Substitutions in an antibody against a nitrogen fixation protein

The target is a nitrogen fixation protein from Alphaproteobacteria, or possibly one domain of it. The binding site combines helices and loops and is rich in arginine and lysine.

Target sequence: MSNQKTCPSTTGDTATAEIIGVIGTDGLVRNIPTPIPLTDEMRESVGPRPERIFRLAGPCMEGRCANWQNKACALIDRMREQAERLQLATDAADKLPRCAIRPTCVWWRQRGPEACQICPQVAYNPS

The starting binder is an antibody Fv: VH: QVQLQQPGAELVQPGTSVRLSCKASGYISSNSVIHWVKQRPGQGLEWIGEIFAYDDDTNYNEKFKTKATLTVDKSSSTAYMQLSSLTSEDSAVYYCTRPRSTGPFFAYWGQGTLVTVSA VL: DIQMTQSPASLSASVGETVTITCRASGNIGDYLAWYQQKQGKSPQLLVYNADNLADGVPSRFSGSESGTQYSLKINSLQPEDFGSYYCQHKGFGTYTFGSGTKLELK

A model of the two together, with the target as the first chain:
Amino acid sequence: MSNQKTCPSTTGDTATAEIIGVIGTDGLVRNIPTPIPLTDEMRESVGPRPERIFRLAGPCMEGRCANWQNKACALIDRMREQAERLQLATDAADKLPRCAIRPTCVWWRQRGPEACQICPQVAYNPS
Amino acid sequence: QVQLQQPGAELVQPGTSVRLSCKASGYISSNSVIHWVKQRPGQGLEWIGEIFAYDDDTNYNEKFKTKATLTVDKSSSTAYMQLSSLTSEDSAVYYCTRPRSTGPFFAYWGQGTLVTVSA
Amino acid sequence: DIQMTQSPASLSASVGETVTITCRASGNIGDYLAWYQQKQGKSPQLLVYNADNLADGVPSRFSGSESGTQYSLKINSLQPEDFGSYYCQHKGFGTYTFGSGTKLELK
């Protein structure tokens, strides 16, 4: 019996979405220490695309997700390609950003620490 | 440097169970994953399964799903694999292995435990 | 599930020669592939990860490459310590598959 995995890049349409970071005006994601539920009151306050302001986490839907390809999440690999194209600096230090969901994060389980070094530097906003 | 310590050998009788241990020299954190690999004498490597220390979630190679049971004891920094209903086909070296912090591939290996299922 | 077809099963070569070992995946696996070396009586050791990245401490005479669904491990100018068995490995999500192995023997 497999436990539920966590998607670190869900949208405000996900009823059970939780805030795990804040996207600054510089485009960087800054993680918060404890997930905060995205409430209906917050959705009304911030408008239709809360994922433009927050990094949102929710259940990984695997085969029901449009990004699930070849039995894995293709989104992290596209973000990896984007980081290379934009020549984004990776942190040379061995420290990973603090992350409230890392142990069940599908990106962590799929790609490992490389995903966590890319994640805060690329605010992916699927249309 | 992470080291994984395994007993060198186990001699067991058919039809019984055995529990193999894999002790990490460092700390097993909530982010740790431990894998097990089988190798029969003169044969190739077979992945058995993995266990995630955070929530004890497991994934098994379908071939081993009823044969092997993986557990982790974080307080003793030890992973375990129980093999059930032993037959001669289970005589092999069993490795535990872990990825390094930079990727998901197996960078750290135990020395292996030779399991011999006696006739 | 993805199958990994590794060839050749065995290979004889002399010190100083260049050899290539291949694995073919039954479908798209991207760079989710690694190579391992196992010397007689020893545990396997990671050589290449993400298809073409050398693991720490691996000599530069080793290289990995990818073309479509075919993956190659090349060993330039073989040294005596390079003889042993080599395995490719695919990582899927929650699954891992080793190739059948290649035994590299001194001619």
């Amino acid at each position: 019996m497999s436990n539920q995995k966590t998607c670190p890049s869900t949208t405000g349409d996900t009823a059970t979405a939780e805030i795990i970071g804040v996207i600054g005006t510089d485009g960087l994601v800054r993680n918060i220490p404890t997930p905060i539920p995205l409430t209906d009151e917050m959705r009304e306050s911030v408008g239709p695309r809360p994922e433009r302001i927050f990094r949102l986490a929710g259940p990984c839907m695997e085969g029901r997700c449009a990004n699930w390809q070849n039995k894995a999440c293709a989104l992290i690999d596209r973000m990896r390609e984007q980081a290379e194209r934009l020549q984004l600096a990776t942190d040379a230090a061995d420290k990973l950003p603090r992350c409230a969901i890392r142990p069940t994060c599908v990106w962590w389980r799929q790609r490992g620490p490389e995903a966590c070094q890319i994640c805060p530097q690329v605010a992916y906003n699927p249309s | 440097q992470v080291q994984l310590q395994q007993p060198g050998a186990e001699l067991v009788q058919p039809g019984t169970s055995v529990r193999l241990s894999c002790k990490a020299s460092g700390y097993i954190s909530s982010n740790s994953v431990i894998h097990w690999v089988k190798q029969r004498p003169g044969q190739g490597l077979e992945w058995i399964g993995e266990i995630f220390a955070y929530d004890d979630d497991t994934n098994y190679n379908e071939k081993f799903k009823t044969k092997a049971t993986l557990t982790v004891d974080k307080s003793s920094s030890t992973a375990y694999m129980q093999l059930s209903s032993l037959t001669s086909e289970d005589s092999a070296v069993y490795y535990c292995t872990r990825p390094r912090s930079t990727g998901p591939f197996f960078a750290y290996w135990g020395q292996g435990t030779l399991v011999t299922v006696s006739a | 599930d993805i199958q990994m077809t590794q060839s050749p099963a065995s290979l004889s070569a002399s010190v100083g020669e260049t050899v290539t070992i291949t694995c073919r995946a039954s479908g798209n696996i991207g760079d989710y592939l690694a190579w391992y070396q196992q010397k007689q009586g020893k545990s396997p050791q990671l050589l290449v990860y993400n298809a073409d990245n050398l693991a720490d401490g691996v000599p530069s005479r080793f290289s990995g490459s990818e073309s479509g669904t075919q993956y190659s491990l090349k060993i330039n100018s073989l040294q005596p310590e390079d003889f042993g068995s080599y395995y490719c490995q695919h990582k899927g999500f929650g699954t891992y598959t080793f190739g059948s192995g290649t035994k590299l023997e001194l001619k």

H: and L: mark heavy- and light-chain residues, numbered sequentially along each chain; unprefixed residues are the target's. All structures here are modeled, so every effect on binding is a prediction rather than a measurement.

At the start, the heavy chain's CDR-H2 loop meets Asn3, Lys5, Pro103, Thr104 and Arg109, while the light chain covers Gln110, Arg111 and their surroundings. Each mutant is compared with the parent sequence, meaning the best design so far.

The first mutant, H:Ser101 to Tyr with L:Tyr32 to Ser, is likely to bind far less avidly than the parent sequence. H:Ser101 only grazes Pro113, but L:Tyr32 packs against and hydrogen-bonds to Asp77, Gln110 and Arg111. Serine probably cannot span that distance, though added bulk at H:101 may also hurt. No reliable pose emerges, so both explanations are inferences.

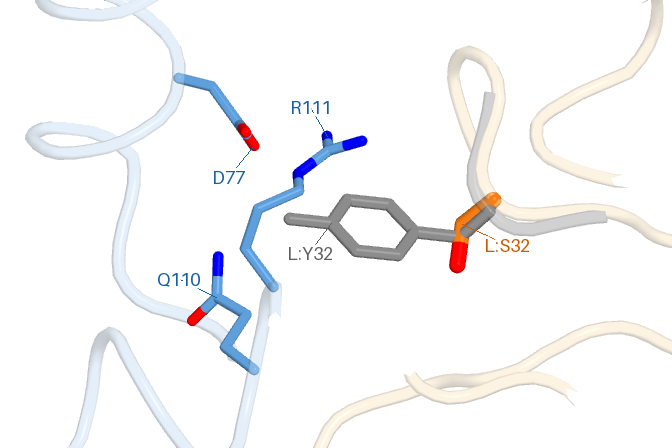
L:Tyr32 to Ser, overlaid on the parent pose near Asp77, Gln110 and Arg111, with the old side chain gray, the new one orange and target residues blue. Here and below, any dashes link polar atoms that lie close in one sampled model; the description keeps to bonds found in a majority of the models.

With H:Tyr54 to Phe and H:Asp57 to Glu installed, the binder is predicted to be much inferior. In the parent, H:Tyr54 rests on Pro103 and Thr104, and H:Asp57 forms salt bridges with Lys5 and Arg109. Dropping a hydroxyl and lengthening an acid look conservative, yet the mutant cannot be placed with confidence, suggesting that CDR-H2 needs a precise fit.

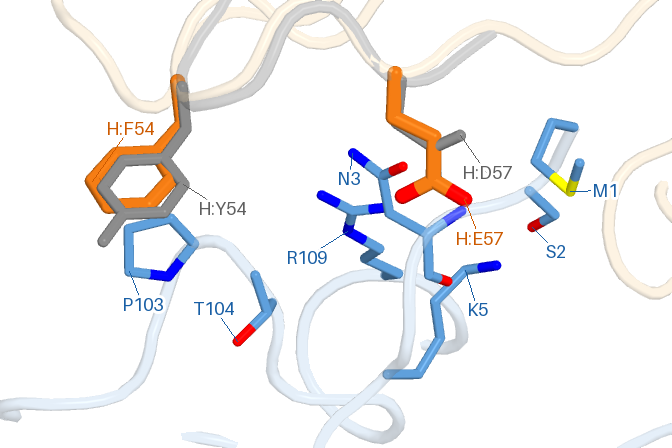
H:Tyr54 to Phe and H:Asp57 to Glu, overlaid on the parent pose near Asn3, Lys5, Pro103, Thr104 and Arg109.

What H:Tyr54 to Trp with L:Lys91 to Arg does to predicted binding is reduce it sharply. L:Lys91, in CDR-L3, hydrogen-bonds to the Arg109 backbone and packs against Gln110. Both replacements keep the general chemistry but are larger, so either may crowd its site; the pose is too uncertain to tell.

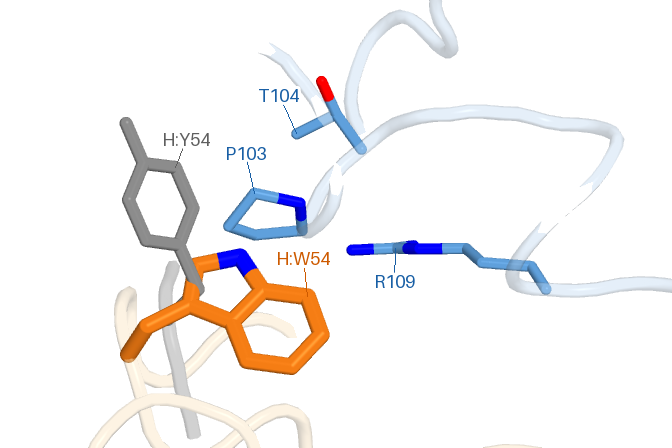
H:Tyr54 to Trp, overlaid on the parent pose near Pro103, Thr104 and Arg109.

Through H:Gly103 to Thr and L:Asn53 to Lys, the binder's computed affinity rises. The CDR-H3 glycine brushes Arg111 and Pro113, the threonine only Pro113, and L:53 makes no lasting contact as either residue. The gains appear elsewhere: H:Pro104 now packs on Arg111, and L:Lys91 adds a hydrogen bond to the Gln110 backbone. Threonine may restrain the loop helpfully, but neither substitution is tested alone. Both enter the parent sequence.

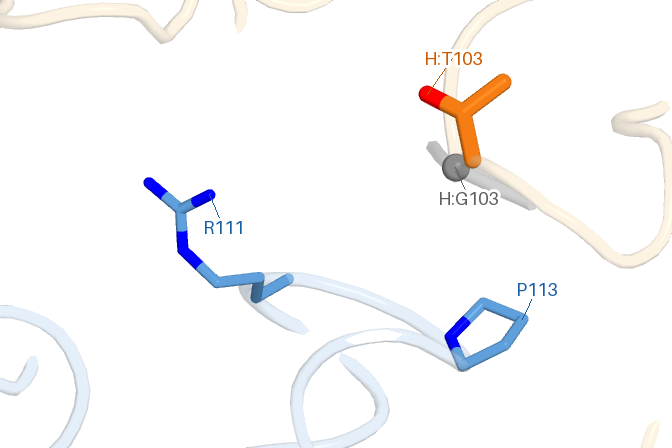
H:Gly103 to Thr, with Arg111 and Pro113.

The mutant with L:Lys91 to Met and L:Phe93 to Asn is likely to bind far less avidly than this new parent. Methionine cannot supply lysine's hydrogen bonds, and small, polar asparagine is a poor stand-in for a ring that packs among Lys5, Trp68, Val106, Arg109 and Gln110. Either loss could explain why no convincing pose is found.

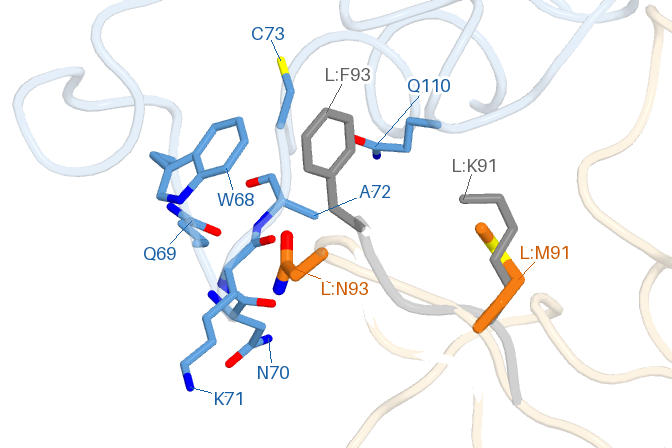
L:Lys91 to Met and L:Phe93 to Asn, overlaid on the parent pose near Trp68, Lys71, Ala72 and Gln110.

With H:Phe52 to Tyr and L:Lys91 to Tyr installed, the binder is expected to be markedly inferior. H:52 packs on Arg109 with either ring, but L:Tyr91 keeps none of lysine's contacts, and nearby L:Phe93 loses Lys5, Trp68 and Val106. H:Ser101 and H:Thr102 gain contacts with Trp108, apparently without compensating. The pattern points toward disruption of CDR-L3.

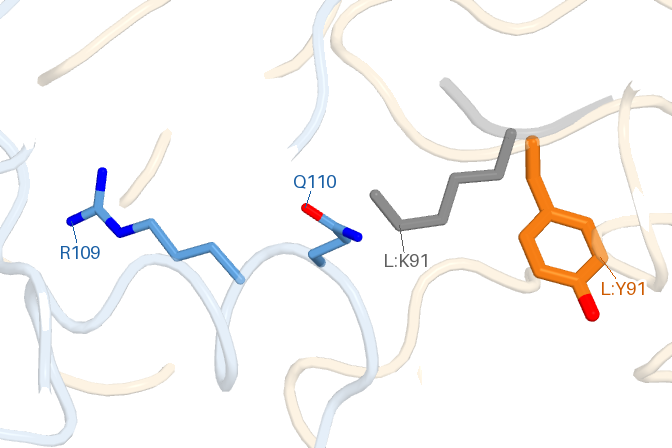
L:Lys91 to Tyr, with Arg109 and Gln110.

The effect of H:Phe52 to Leu with H:Tyr54 to Ser is a large drop in predicted binding, with no dependable pose. The original rings lie against Arg109 and against Pro103 and Thr104, respectively. Flat aromatic faces suit arginine and proline, and the smaller replacements probably leave those surfaces poorly covered.

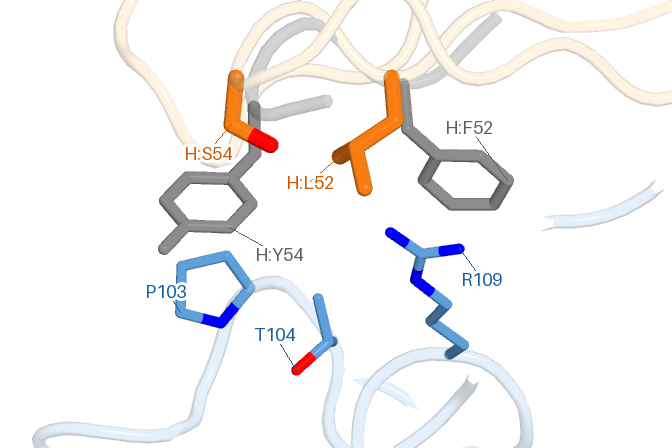
H:Phe52 to Leu and H:Tyr54 to Ser, overlaid on the parent pose near Pro103, Thr104 and Arg109.

When H:Tyr54 to Arg and L:Tyr32 to Leu are introduced, computed affinity falls steeply and the pose becomes uncertain. Leucine's side chain cannot make the hydrogen bonds of L:Tyr32, while arginine swaps the ring on Pro103 for a positive charge facing an already basic site. Either could be responsible.

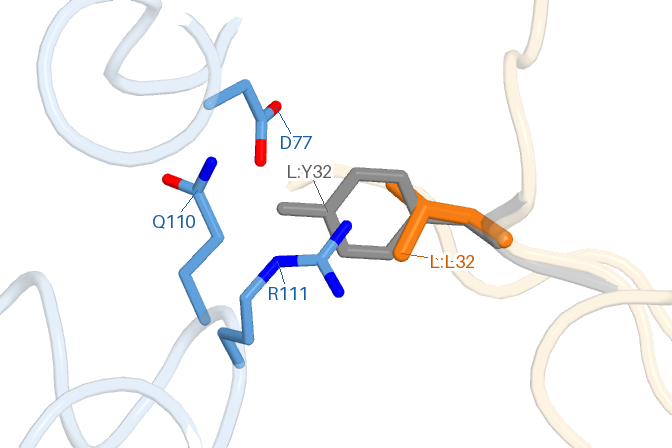
L:Tyr32 to Leu, overlaid on the parent pose near Asp77, Gln110 and Arg111.

The mutant combining H:Asp55 to Tyr and H:Thr102 to Val is likely to bind far less avidly than the parent sequence. H:Asp55 hydrogen-bonds to Asn3 and forms a salt bridge with Arg109, whereas H:Thr102 scarcely reaches Pro113. Replacing the compact acid with a bulky neutral ring is the likelier cause, though there is no trustworthy pose to check.

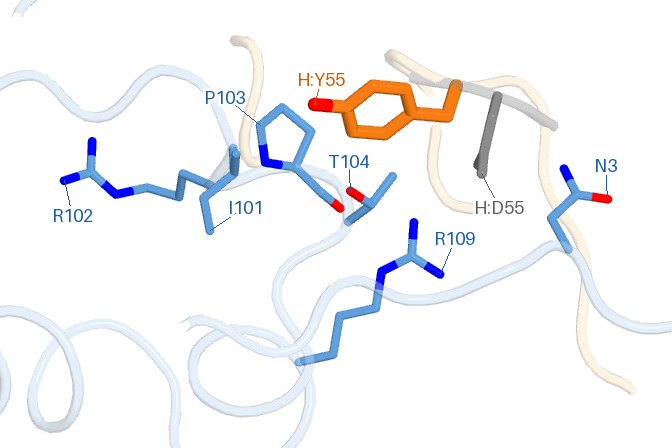
H:Asp55 to Tyr, overlaid on the parent pose near Asn3, Pro103, Thr104 and Arg109.

With H:Phe52 to Tyr and L:Gly94 to Asp installed, the binder is predicted to be superior. H:52 still packs on Arg109, and L:94 has no persistent contact before or after, so the contacts do not explain the gain. An extra negative charge may suit the basic site. Since H:Tyr52 is acceptable here, L:Tyr91 becomes the stronger suspect in their earlier pairing. H:Tyr52 and L:Asp94 are both carried forward.

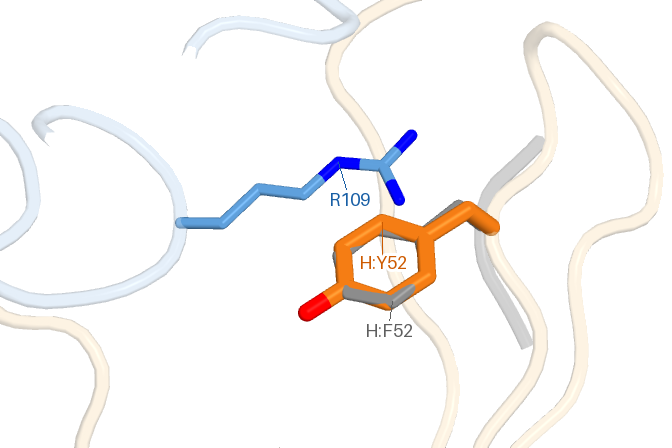
H:Phe52 to Tyr, with Arg109.

What H:Asp55 to Ser with L:Asp31 to Arg does to modeled binding is weaken it greatly, leaving no credible pose. Serine cannot form the salt bridge to Arg109. L:Asp31 pairs with Arg80 and Arg111, so arginine there would be expected to turn attraction into repulsion.

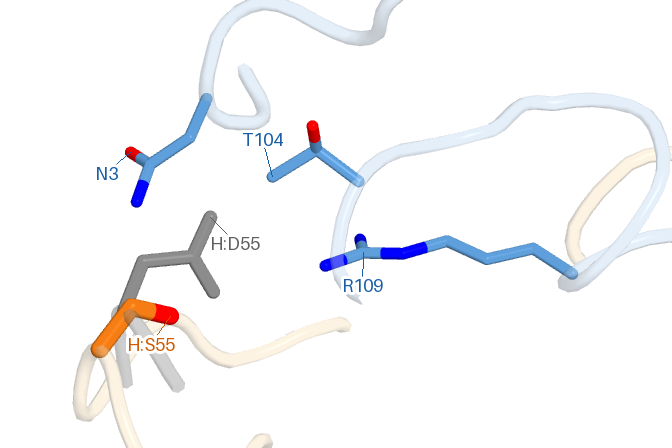
H:Asp55 to Ser, overlaid on the parent pose near Asn3, Thr104 and Arg109.

Through H:Asp55 to Glu and H:Asn59 to His, predicted affinity falls a long way. The binder shifts, and neither new residue holds a target contact. The links from H:55 to Asn3 and Arg109 vanish, as does the glancing contact of H:59 with Ser2, and H:Asp57 loses Asn3 and Lys5. Charge alone seems insufficient at H:55, although histidine may share responsibility.

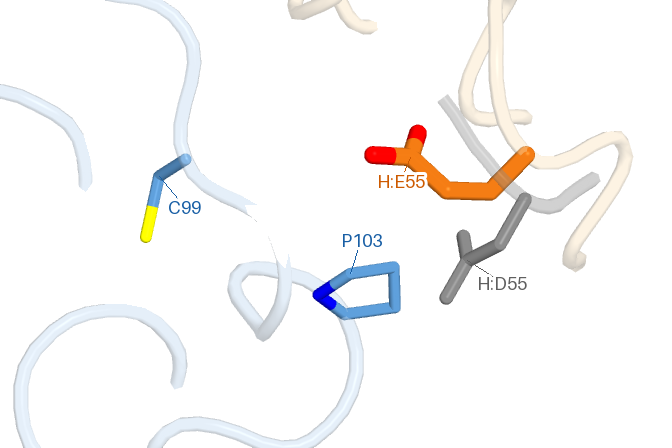
H:Asp55 to Glu, with the parent binder overlaid on the new pose near Cys99 and Pro103.

The mutant with H:Tyr52 to Glu and H:Asn59 to Gln is likely to bind far less avidly than its parent, and its placement is uncertain. Glutamate might seem a natural partner for Arg109, but H:Asp55 and H:Asp57 already pair with that residue. Losing the ring's packing probably matters more than altering the marginal contact with Ser2.

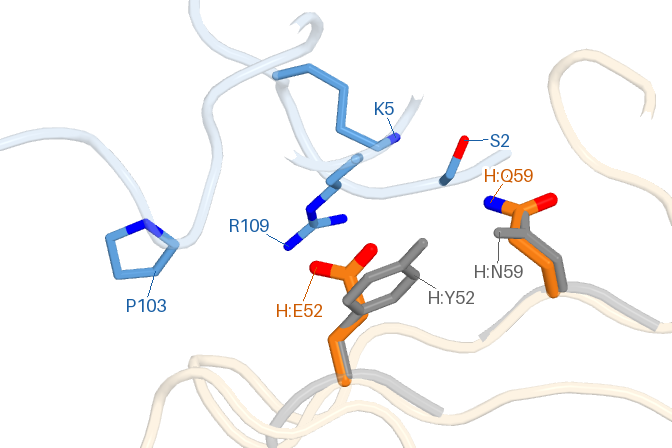
H:Tyr52 to Glu and H:Asn59 to Gln, overlaid on the parent pose near Ser2, Lys5, Pro103 and Arg109.

With H:Tyr52 to Arg and L:Tyr32 to Phe installed, the binder is expected to be far inferior, again without a reliable pose. Arginine would put like charge beside Arg109. Phenylalanine keeps the ring at L:32 but lacks the hydroxyl for hydrogen bonding around Asp77, Gln110 and Arg111. The two effects cannot be separated.

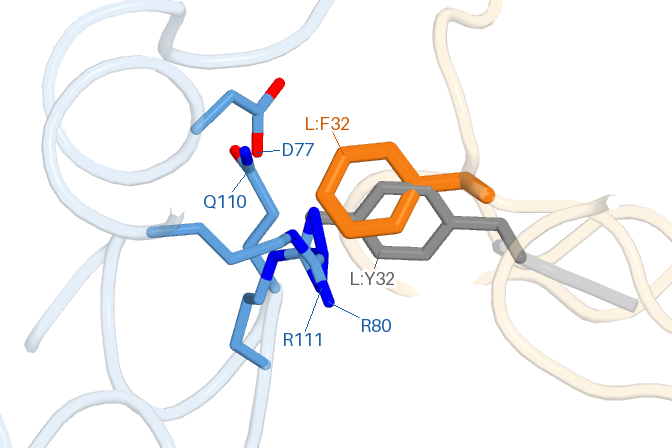
L:Tyr32 to Phe, with Asp77, Arg80, Gln110 and Arg111.

The best design overall carries H:Phe52 to Tyr, H:Gly103 to Thr, L:Asn53 to Lys and L:Gly94 to Asp. It is predicted to bind far better than the start, with moderate confidence in its interface.

Final sequence: VH: QVQLQQPGAELVQPGTSVRLSCKASGYISSNSVIHWVKQRPGQGLEWIGEIYAYDDDTNYNEKFKTKATLTVDKSSSTAYMQLSSLTSEDSAVYYCTRPRSTTPFFAYWGQGTLVTVSA VL: DIQMTQSPASLSASVGETVTITCRASGNIGDYLAWYQQKQGKSPQLLVYNADKLADGVPSRFSGSESGTQYSLKINSLQPEDFGSYYCQHKGFDTYTFGSGTKLELK

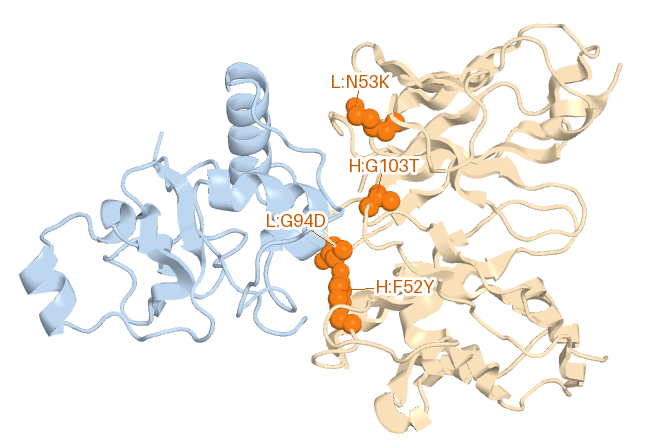
The final complex, with the target pale blue, the binder pale orange and side chains that differ from the start as orange spheres.

For this target, the predictions favor aspartates facing the basic residues: H:55 and H:57 at Arg109 and Lys5, and L:31 at Arg80 and Arg111. They favor aromatic packing from tyrosine or phenylalanine at H:52, tyrosine at H:54 and phenylalanine at L:93, with hydrogen bonds from L:Tyr32 and L:Lys91 around Gln110. Because every mutant carries a pair of substitutions, these individual preferences remain inferences. The modeled gains come from pairs that preserve this core while altering positions with little direct contact. Avoid removing its rings or hydrogen-bonding groups, lengthening its aspartates, or adding positive charge beside the target's arginines.